# Side-chain replacements in a minibinder for a DUF4351 protein

The target is a DUF4351 domain-containing protein from Cyanophyceae.

Target sequence: MQYLTSFERRARQEGIEQGIEQGIEQGIEQGVRRGKIELVRQLLSERLGSIDAQRQSRLDQLSSSQLDALARQLFQFQSLDDLDDWLDSLDS

Starting binder: SRRRRLLDAADDLERRAELEAASEEAKREARLLVEVARRLVRNAGDDDDDDDRLRFFLSIADKWVHNIIIAQ

A model of the two together, with the target as the first chain:
């Protein structure tokens, strides 16, 4: 005779469903973050010239909110030196 | 097609920016942003993995155009 009650089966199923939802949400968040990196990289390249591998690596490390902040500032950059300065300001 | 619908959405976003942005600078910024997003949509391959990336590009562009508009 199975000793797991309907309550216990339901609690286990709810835990599984919450784990799946969290995984999907994290996957969407990573996809959005990667999309932001690609858009910022293309915007910078269009305005200021090609982005070398070191700068690409620094952009890859930015959080989603930092990428939003960069998108607000990049239209004011006059050179990739301004990008470097902005990135350096995050290390304080 | 999904790609055509995404390109139509980019056109609508650009039109919204032209109507709502108060300065010519904001309009130029929004146009560049939409153009970059449109280019990424056009240049993507046709496999299923690219569909998720294309959707993210337009969603992000929409948000950032909105930020340009409200910052004025």
């Amino acid at each position: 005779m199975q000793y797991l009650t309907s309550f216990e089966r339901r609690a286990r199923q709810e835990g599984i469903e919450q784990g799946i939802e969290q995984g999907i949400e994290q996957g969407i968040e990573q996809g959005v973050r990667r999309g932001k990196i690609e858009l910022v990289r293309q915007l910078l390249s269009e305005r200021l010239g090609s982005i070398d591998a070191q700068r690409q690596s620094r952009l890859d490390q930015l959080s989603s909110s930092q990428l939003d902040a960069l998108a607000r500032q990049l239209f004011q950059f006059q050179s990739l030196d301004d990008l470097d300065d902005w990135l350096d300001s995050l290390d304080s | 097609s999904r790609r055509r619908r995404l390109l139509d959405a980019a056109d609508d976003l650009e039109r919204r920016a032209e109507l709502e942005a108060a300065s010519e600078e904001a309009k130029r910024e929004a146009r560049l942003l939409v153009e970059v997003a449109r280019r990424l949509v056009r240049n993507a391959g046709d496999d299923d993995d690219d569909d998720d990336r294309l959707r993210f590009f337009l969603s992000i562009a929409d948000k950032w155009v909105h930020n340009i508009i409200i910052a004025q």

Every structure and outcome here is a computed prediction, untested in the lab.

## Leu32 to Ala, Arg39 to Asn

What happens when the binder's Leu32 becomes Ala and Arg39 becomes Asn? By the model, this variant is far less likely to bind than the starting design, our template. Leu32 rests against the target's Leu43, Glu46 and Arg47, whereas Ala only grazes Leu43 and Phe75. Neutral Asn also loses Arg39's salt bridge to the target's Glu46. Either loss could matter.

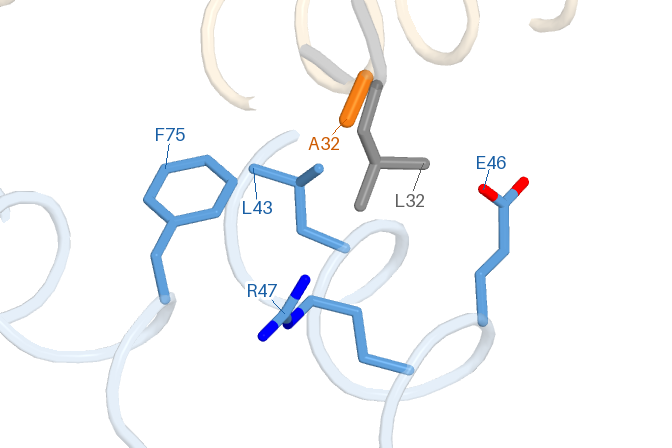
Leu32 to Ala, with the old side chain gray, the new one orange, and target residues Leu43, Glu46, Arg47 and Phe75 blue. Here and below, any dashes link polar atoms that lie close in one sampled model; the text follows the consensus of the predictions, so the two can differ.

## Leu32 to Arg, Ala37 to Ser

How does Arg at binder position 32 fare alongside Ser at 37? Binding becomes much less likely, and the model cannot place the binder reliably. Ala37 only brushes the target's Leu39, so the likelier culprit is Arg32, which would bring positive charge near the target's Leu43 and Arg47.

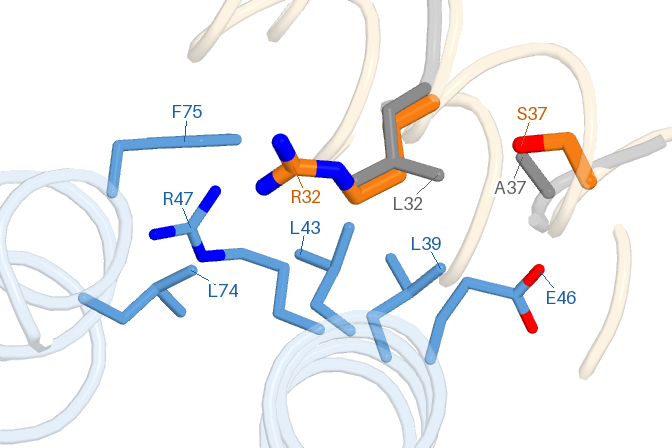
Leu32 to Arg and Ala37 to Ser, overlaid on the template's pose near target Leu39, Leu43 and Arg47.

## Phe57 to Thr, Trp64 to Ile

What if two binder aromatics become Thr57 and Ile64? The predicted chance of binding falls sharply, and no dependable pose emerges. In the template, Phe57 covers the target's Gly35, Glu38 and Leu39. Trp64 spans its Lys36, Leu39, Val40, Asp68 and Ala71, hydrogen bonding to Asp68. Smaller side chains probably cannot fill this space, though the two effects are not separated.

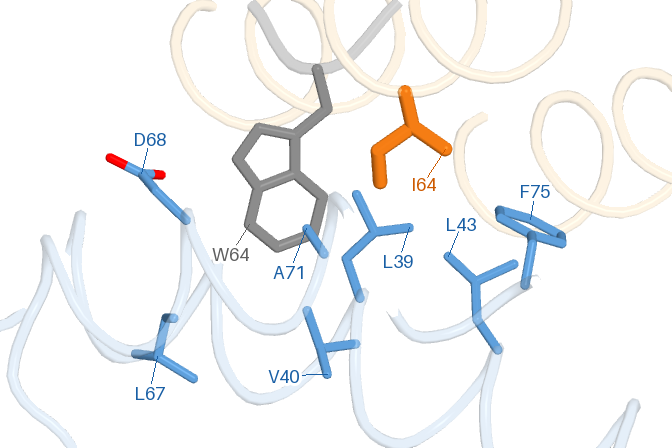
Trp64 to Ile beside target Leu39, Val40, Asp68 and Ala71.

## Leu40 to Met, Ala61 to Phe

Does the binder take Met at 40 with Phe at 61? The model rates this variant far less likely to bind and leaves its placement uncertain. Leu40 lies against the target's Glu38, Leu39 and Gln42, while Ala61 just reaches Leu39. Phe61 may crowd the helices, or Met may fit less well.

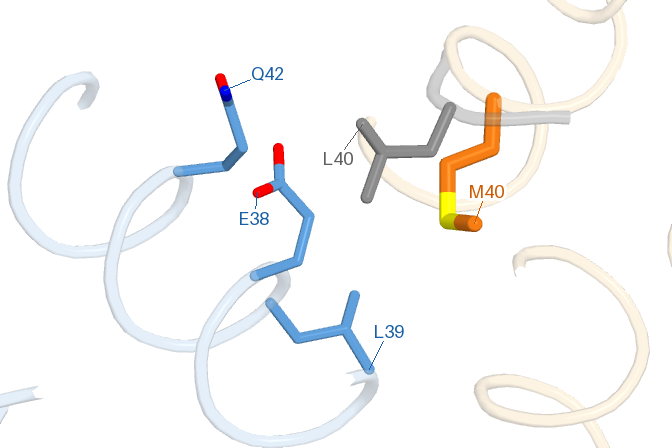
Leu40 to Met, overlaid on the template's pose with target Glu38, Leu39 and Gln42.

## Leu40 to Phe

And Phe at binder position 40 alone? This too is much less likely to bind, by the model. The ring keeps contact with the target's Glu38 but loses Leu39 and Gln42, and the binder's Val36 slips off target Leu43. A rigid ring seems to fit this spot poorly.

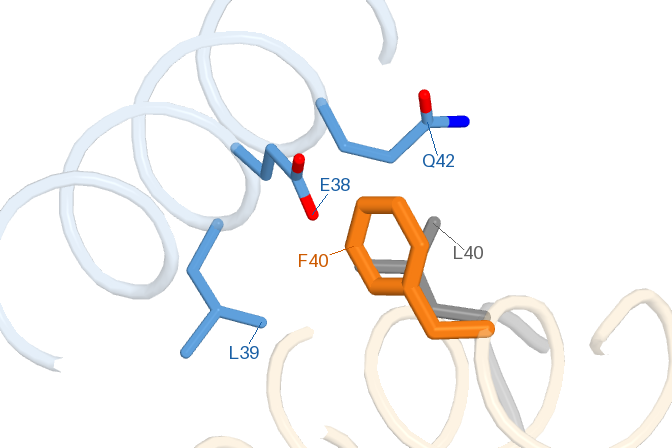
Leu40 to Phe beside target Glu38, Leu39 and Gln42.

## Arg39 to Lys, Phe56 to Ile

What do Lys39 and Ile56 do for the binder? They make it more likely to bind, by the model, and this variant becomes the template. Lys preserves the salt bridge to the target's Glu46. Ile still sits on the target's Gly31 and Val32, giving up Ile28. Near the binder's end, Ile68 picks up target Ala71 and Arg72, but that also happens with Phe40, so it hardly explains the gain. Neither replacement can be credited alone.

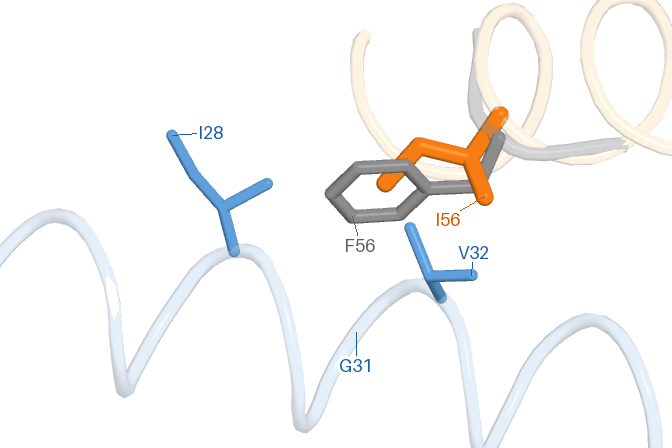
Phe56 to Ile beside target Ile28, Gly31 and Val32.

## Lys39 to Asn, Ile68 to Asp

How does the binder respond to Asn39 together with Asp68? It is less likely to bind, the model says. The new Asp forms a salt bridge with the target's Arg72 but loses Ile68's contact with Ala71, and Asn39 abandons the target's Glu46. Both variants containing Asn39 fall behind, suggesting that the Glu46 bridge matters, although each carries a second replacement.

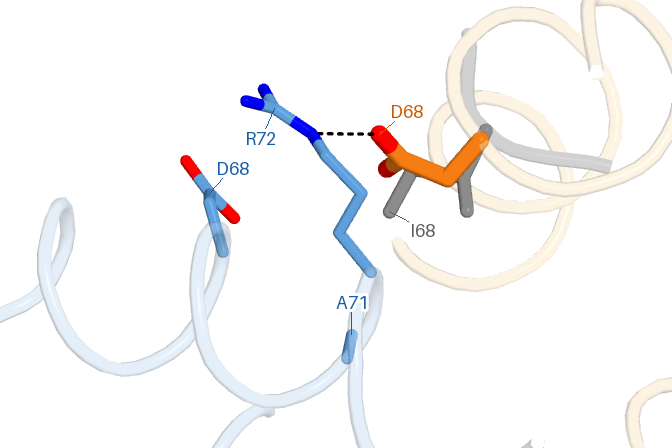
Binder Ile68 to Asp beside target Asp68, Ala71 and Arg72.

## Glu29 to Asn

Does changing the binder's Glu29 to Asn matter? The predicted likelihood of binding is about the same, so the template stays. Both side chains lean on the target's Phe75, a contact that apparently needs no negative charge.

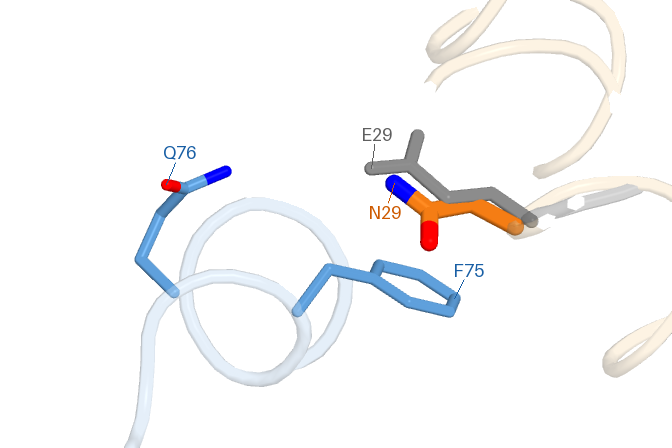
Glu29 to Asn beside target Phe75 and Gln76.

## Ala37 to Phe, Ile68 to Val

What about Phe37 and Val68 in the binder? The model sees little difference, and neither is kept. Phe37 finds no lasting target contact, while the shorter Val keeps the target's Arg72 and lets go of Ala71. Both positions appear to have some latitude.

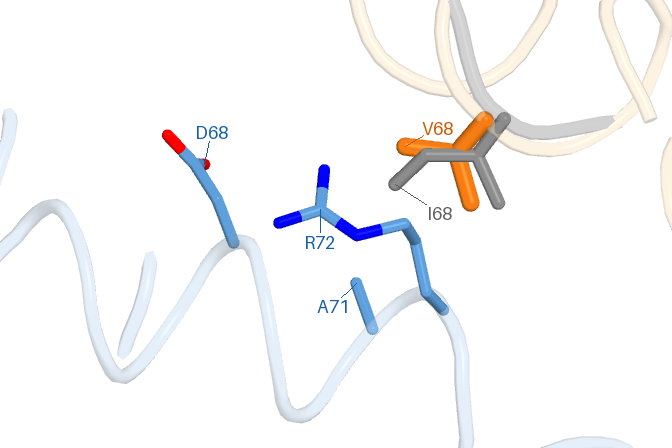
Binder Ile68 to Val beside target Asp68, Ala71 and Arg72.

## Ile70 to Ala

What follows from trimming the binder's Ile70 to Ala? Binding is predicted to be about as likely as before, and the template stands. Neither side chain touches the target consistently. Neighboring Ile68 shifts from the target's Ala71 and Arg72 to Phe75 at no evident cost.

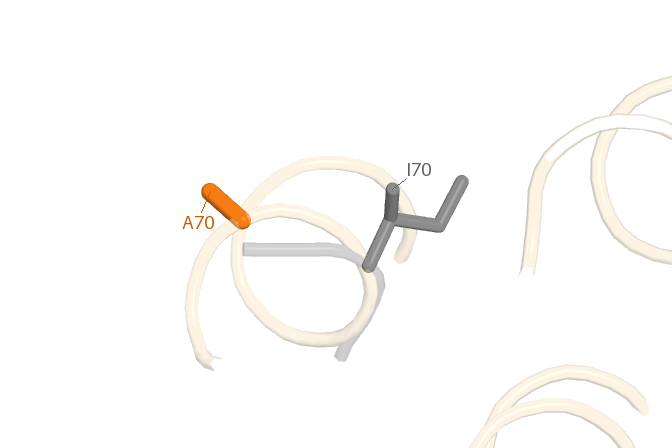
Ile70 to Ala, with the old binder overlaid on the new pose and no target residue close enough to draw.

## Leu33 to Ile

Does swapping the binder's Leu33 for its isomer Ile register? By the model, this variant is more likely to bind, and it becomes the template. Leu reaches only the target's Leu43, while Ile contacts both Leu43 and Phe75. Branching nearer the backbone probably suits this hydrophobic patch. The binder's Lys63 also regains a salt bridge to target Asp68, though it does that in the unimproved Asn29 variant too.

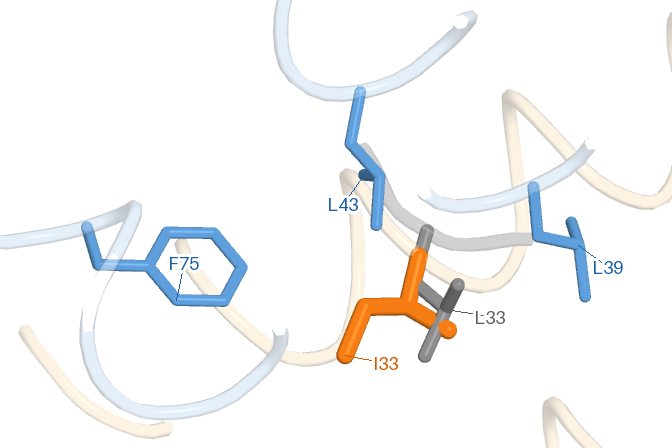
Leu33 to Ile beside target Leu39, Leu43 and Phe75.

## Glu29 to Asn, with Ile33 in place

Does Asn29 behave differently now that the binder carries Ile33? The modelled chance of binding again holds level, and Glu29 stays. Asn simply takes over the contact with the target's Phe75.

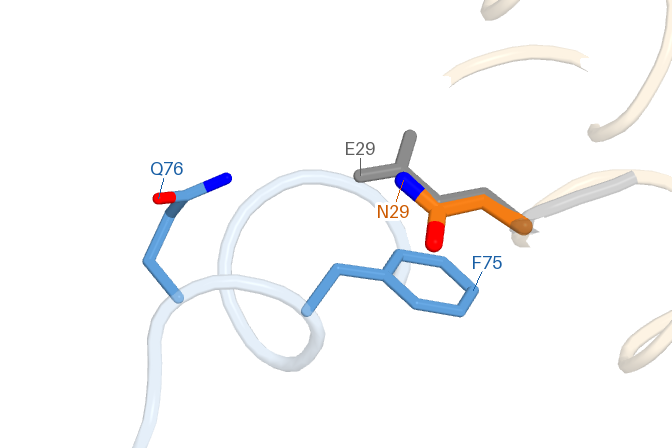
Glu29 to Asn next to target Phe75 and Gln76.

## Ile60 to Trp

What does Trp do in place of the binder's Ile60? It makes binding far less likely, and the model settles on no trustworthy arrangement. Ile60 nestles among the target's Val32, Gly35, Lys36 and Leu39. Glycine lets a neighboring helix approach closely, and Trp is probably too large for that snug fit.

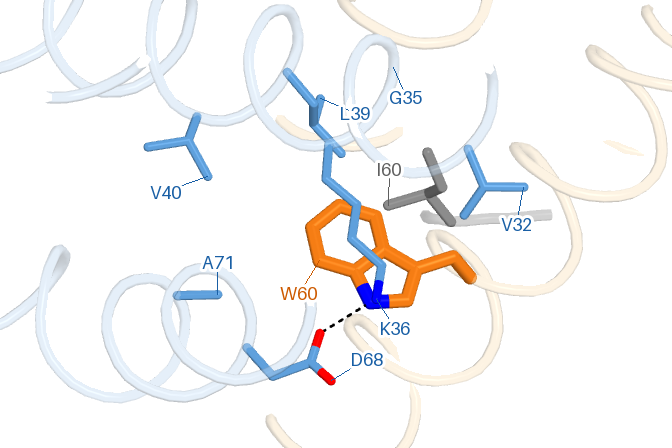
Ile60 to Trp amid target Val32, Gly35, Lys36 and Leu39.

## Glu29 to Asn, Ala37 to Phe

How do the binder's Asn29 and Phe37 work together? The variant is roughly as likely to bind as the template, by the model, and is set aside. Asn29 still meets the target's Phe75, and Phe37 again finds no regular partner, so its extra bulk seems to go unused.

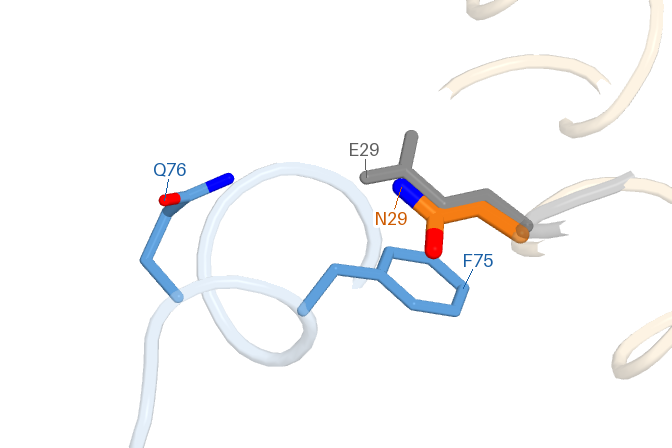
Glu29 to Asn near target Phe75 and Gln76.

## Leu19 to Arg

What about Arg for Leu19, on the binder's first helix? The prediction barely moves, and Leu stays. Neither residue maintains contact with the target, which probably explains why the added charge matters so little.

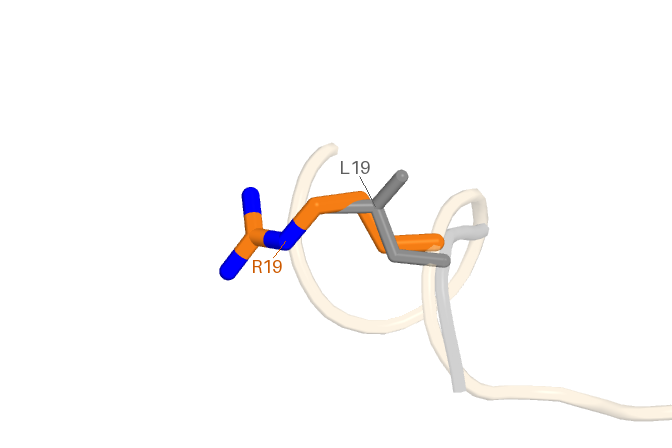
Leu19 to Arg, with no target residue close enough to draw.

## Lys63 to Arg

Are Lys and Arg equivalent at binder position 63? They are about equally likely to support binding in the model, so Lys remains. Arg loses the salt bridge to the target's Asp68 and stays near its similarly charged Lys36. That bridge appears dispensable.

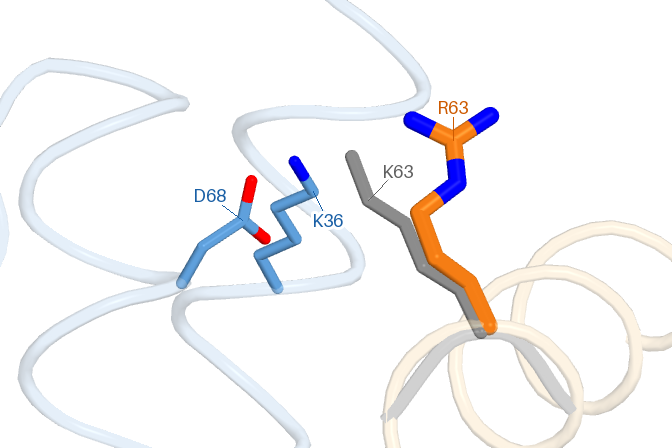
Lys63 to Arg beside target Lys36 and Asp68.

## Arg53 to Lys, Ile56 to Val

What changes with Lys53 and Val56 in the binder? The predicted chance of binding is essentially unchanged, as is the template. Position 53 has no persistent target contact either way. Val56 drops the target's Gly31 but holds Val32, which seems sufficient.

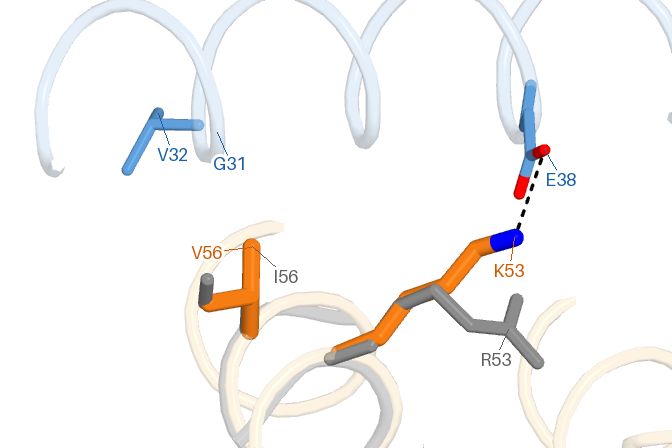
Ile56 to Val and Arg53 to Lys near target Gly31, Val32 and Glu38.

## Ile33 to Ala, Ala61 to Lys

How does the binder fare with Ala33 and Lys61? It is much less likely to bind, by the model, which finds no convincing pose. Ala is probably too short to replace Ile33 against the target's Leu43 and Phe75, while Lys61 would put a long, charged chain near its Leu39. Either could be responsible.

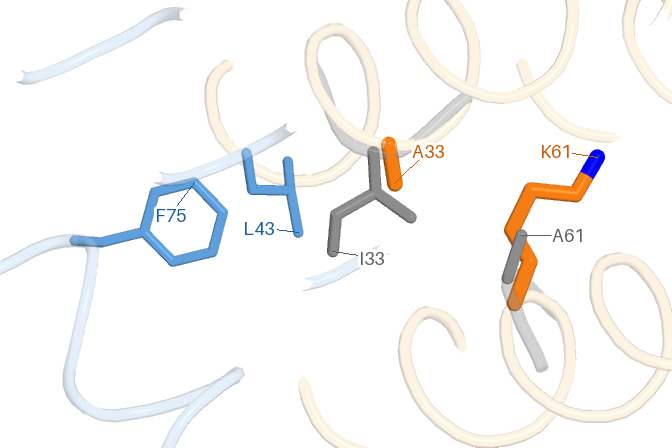
Ile33 to Ala and Ala61 to Lys, overlaid on the template's pose with target Leu43 and Phe75.

## The final design

The best design overall carries Leu33 to Ile, Arg39 to Lys and Phe56 to Ile. The model is confident of its interface and finds it more likely to bind than the starting design.

Final binder: SRRRRLLDAADDLERRAELEAASEEAKREARLIVEVARKLVRNAGDDDDDDDRLRIFLSIADKWVHNIIIAQ

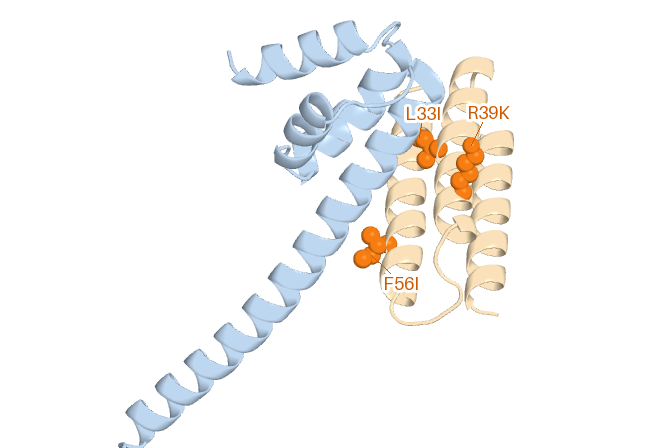
The final complex, with the target pale blue, the binder pale orange and the replaced side chains as orange spheres.

## What this target wants

The predictions favor closely fitted hydrophobic side chains on the binder's second and third helices. On the second, Leu32, Ile33 and Val36 cover the target's Leu43, with the first two also reaching Phe75. Ile is preferred to Leu at 33, and Leu to Phe at 40. Lys or Arg at 39 pairs with the target's Glu46.

On the third helix, a modest branched residue at 56 meets the target's Val32. Phe57, Ile60 and Trp64 surround its Leu39, and Trp64 also hydrogen bonds to its Asp68. Binder positions 19, 29, 37, 53, 63 and 70 tolerate some change.

The clearest things to avoid, by the model, are Phe at 40 and Trp at 60. Paired replacements also argue, less directly, against shrinking 32, 33, 57 or 64, putting Arg at 32, removing the charge at 39, or enlarging Ala61.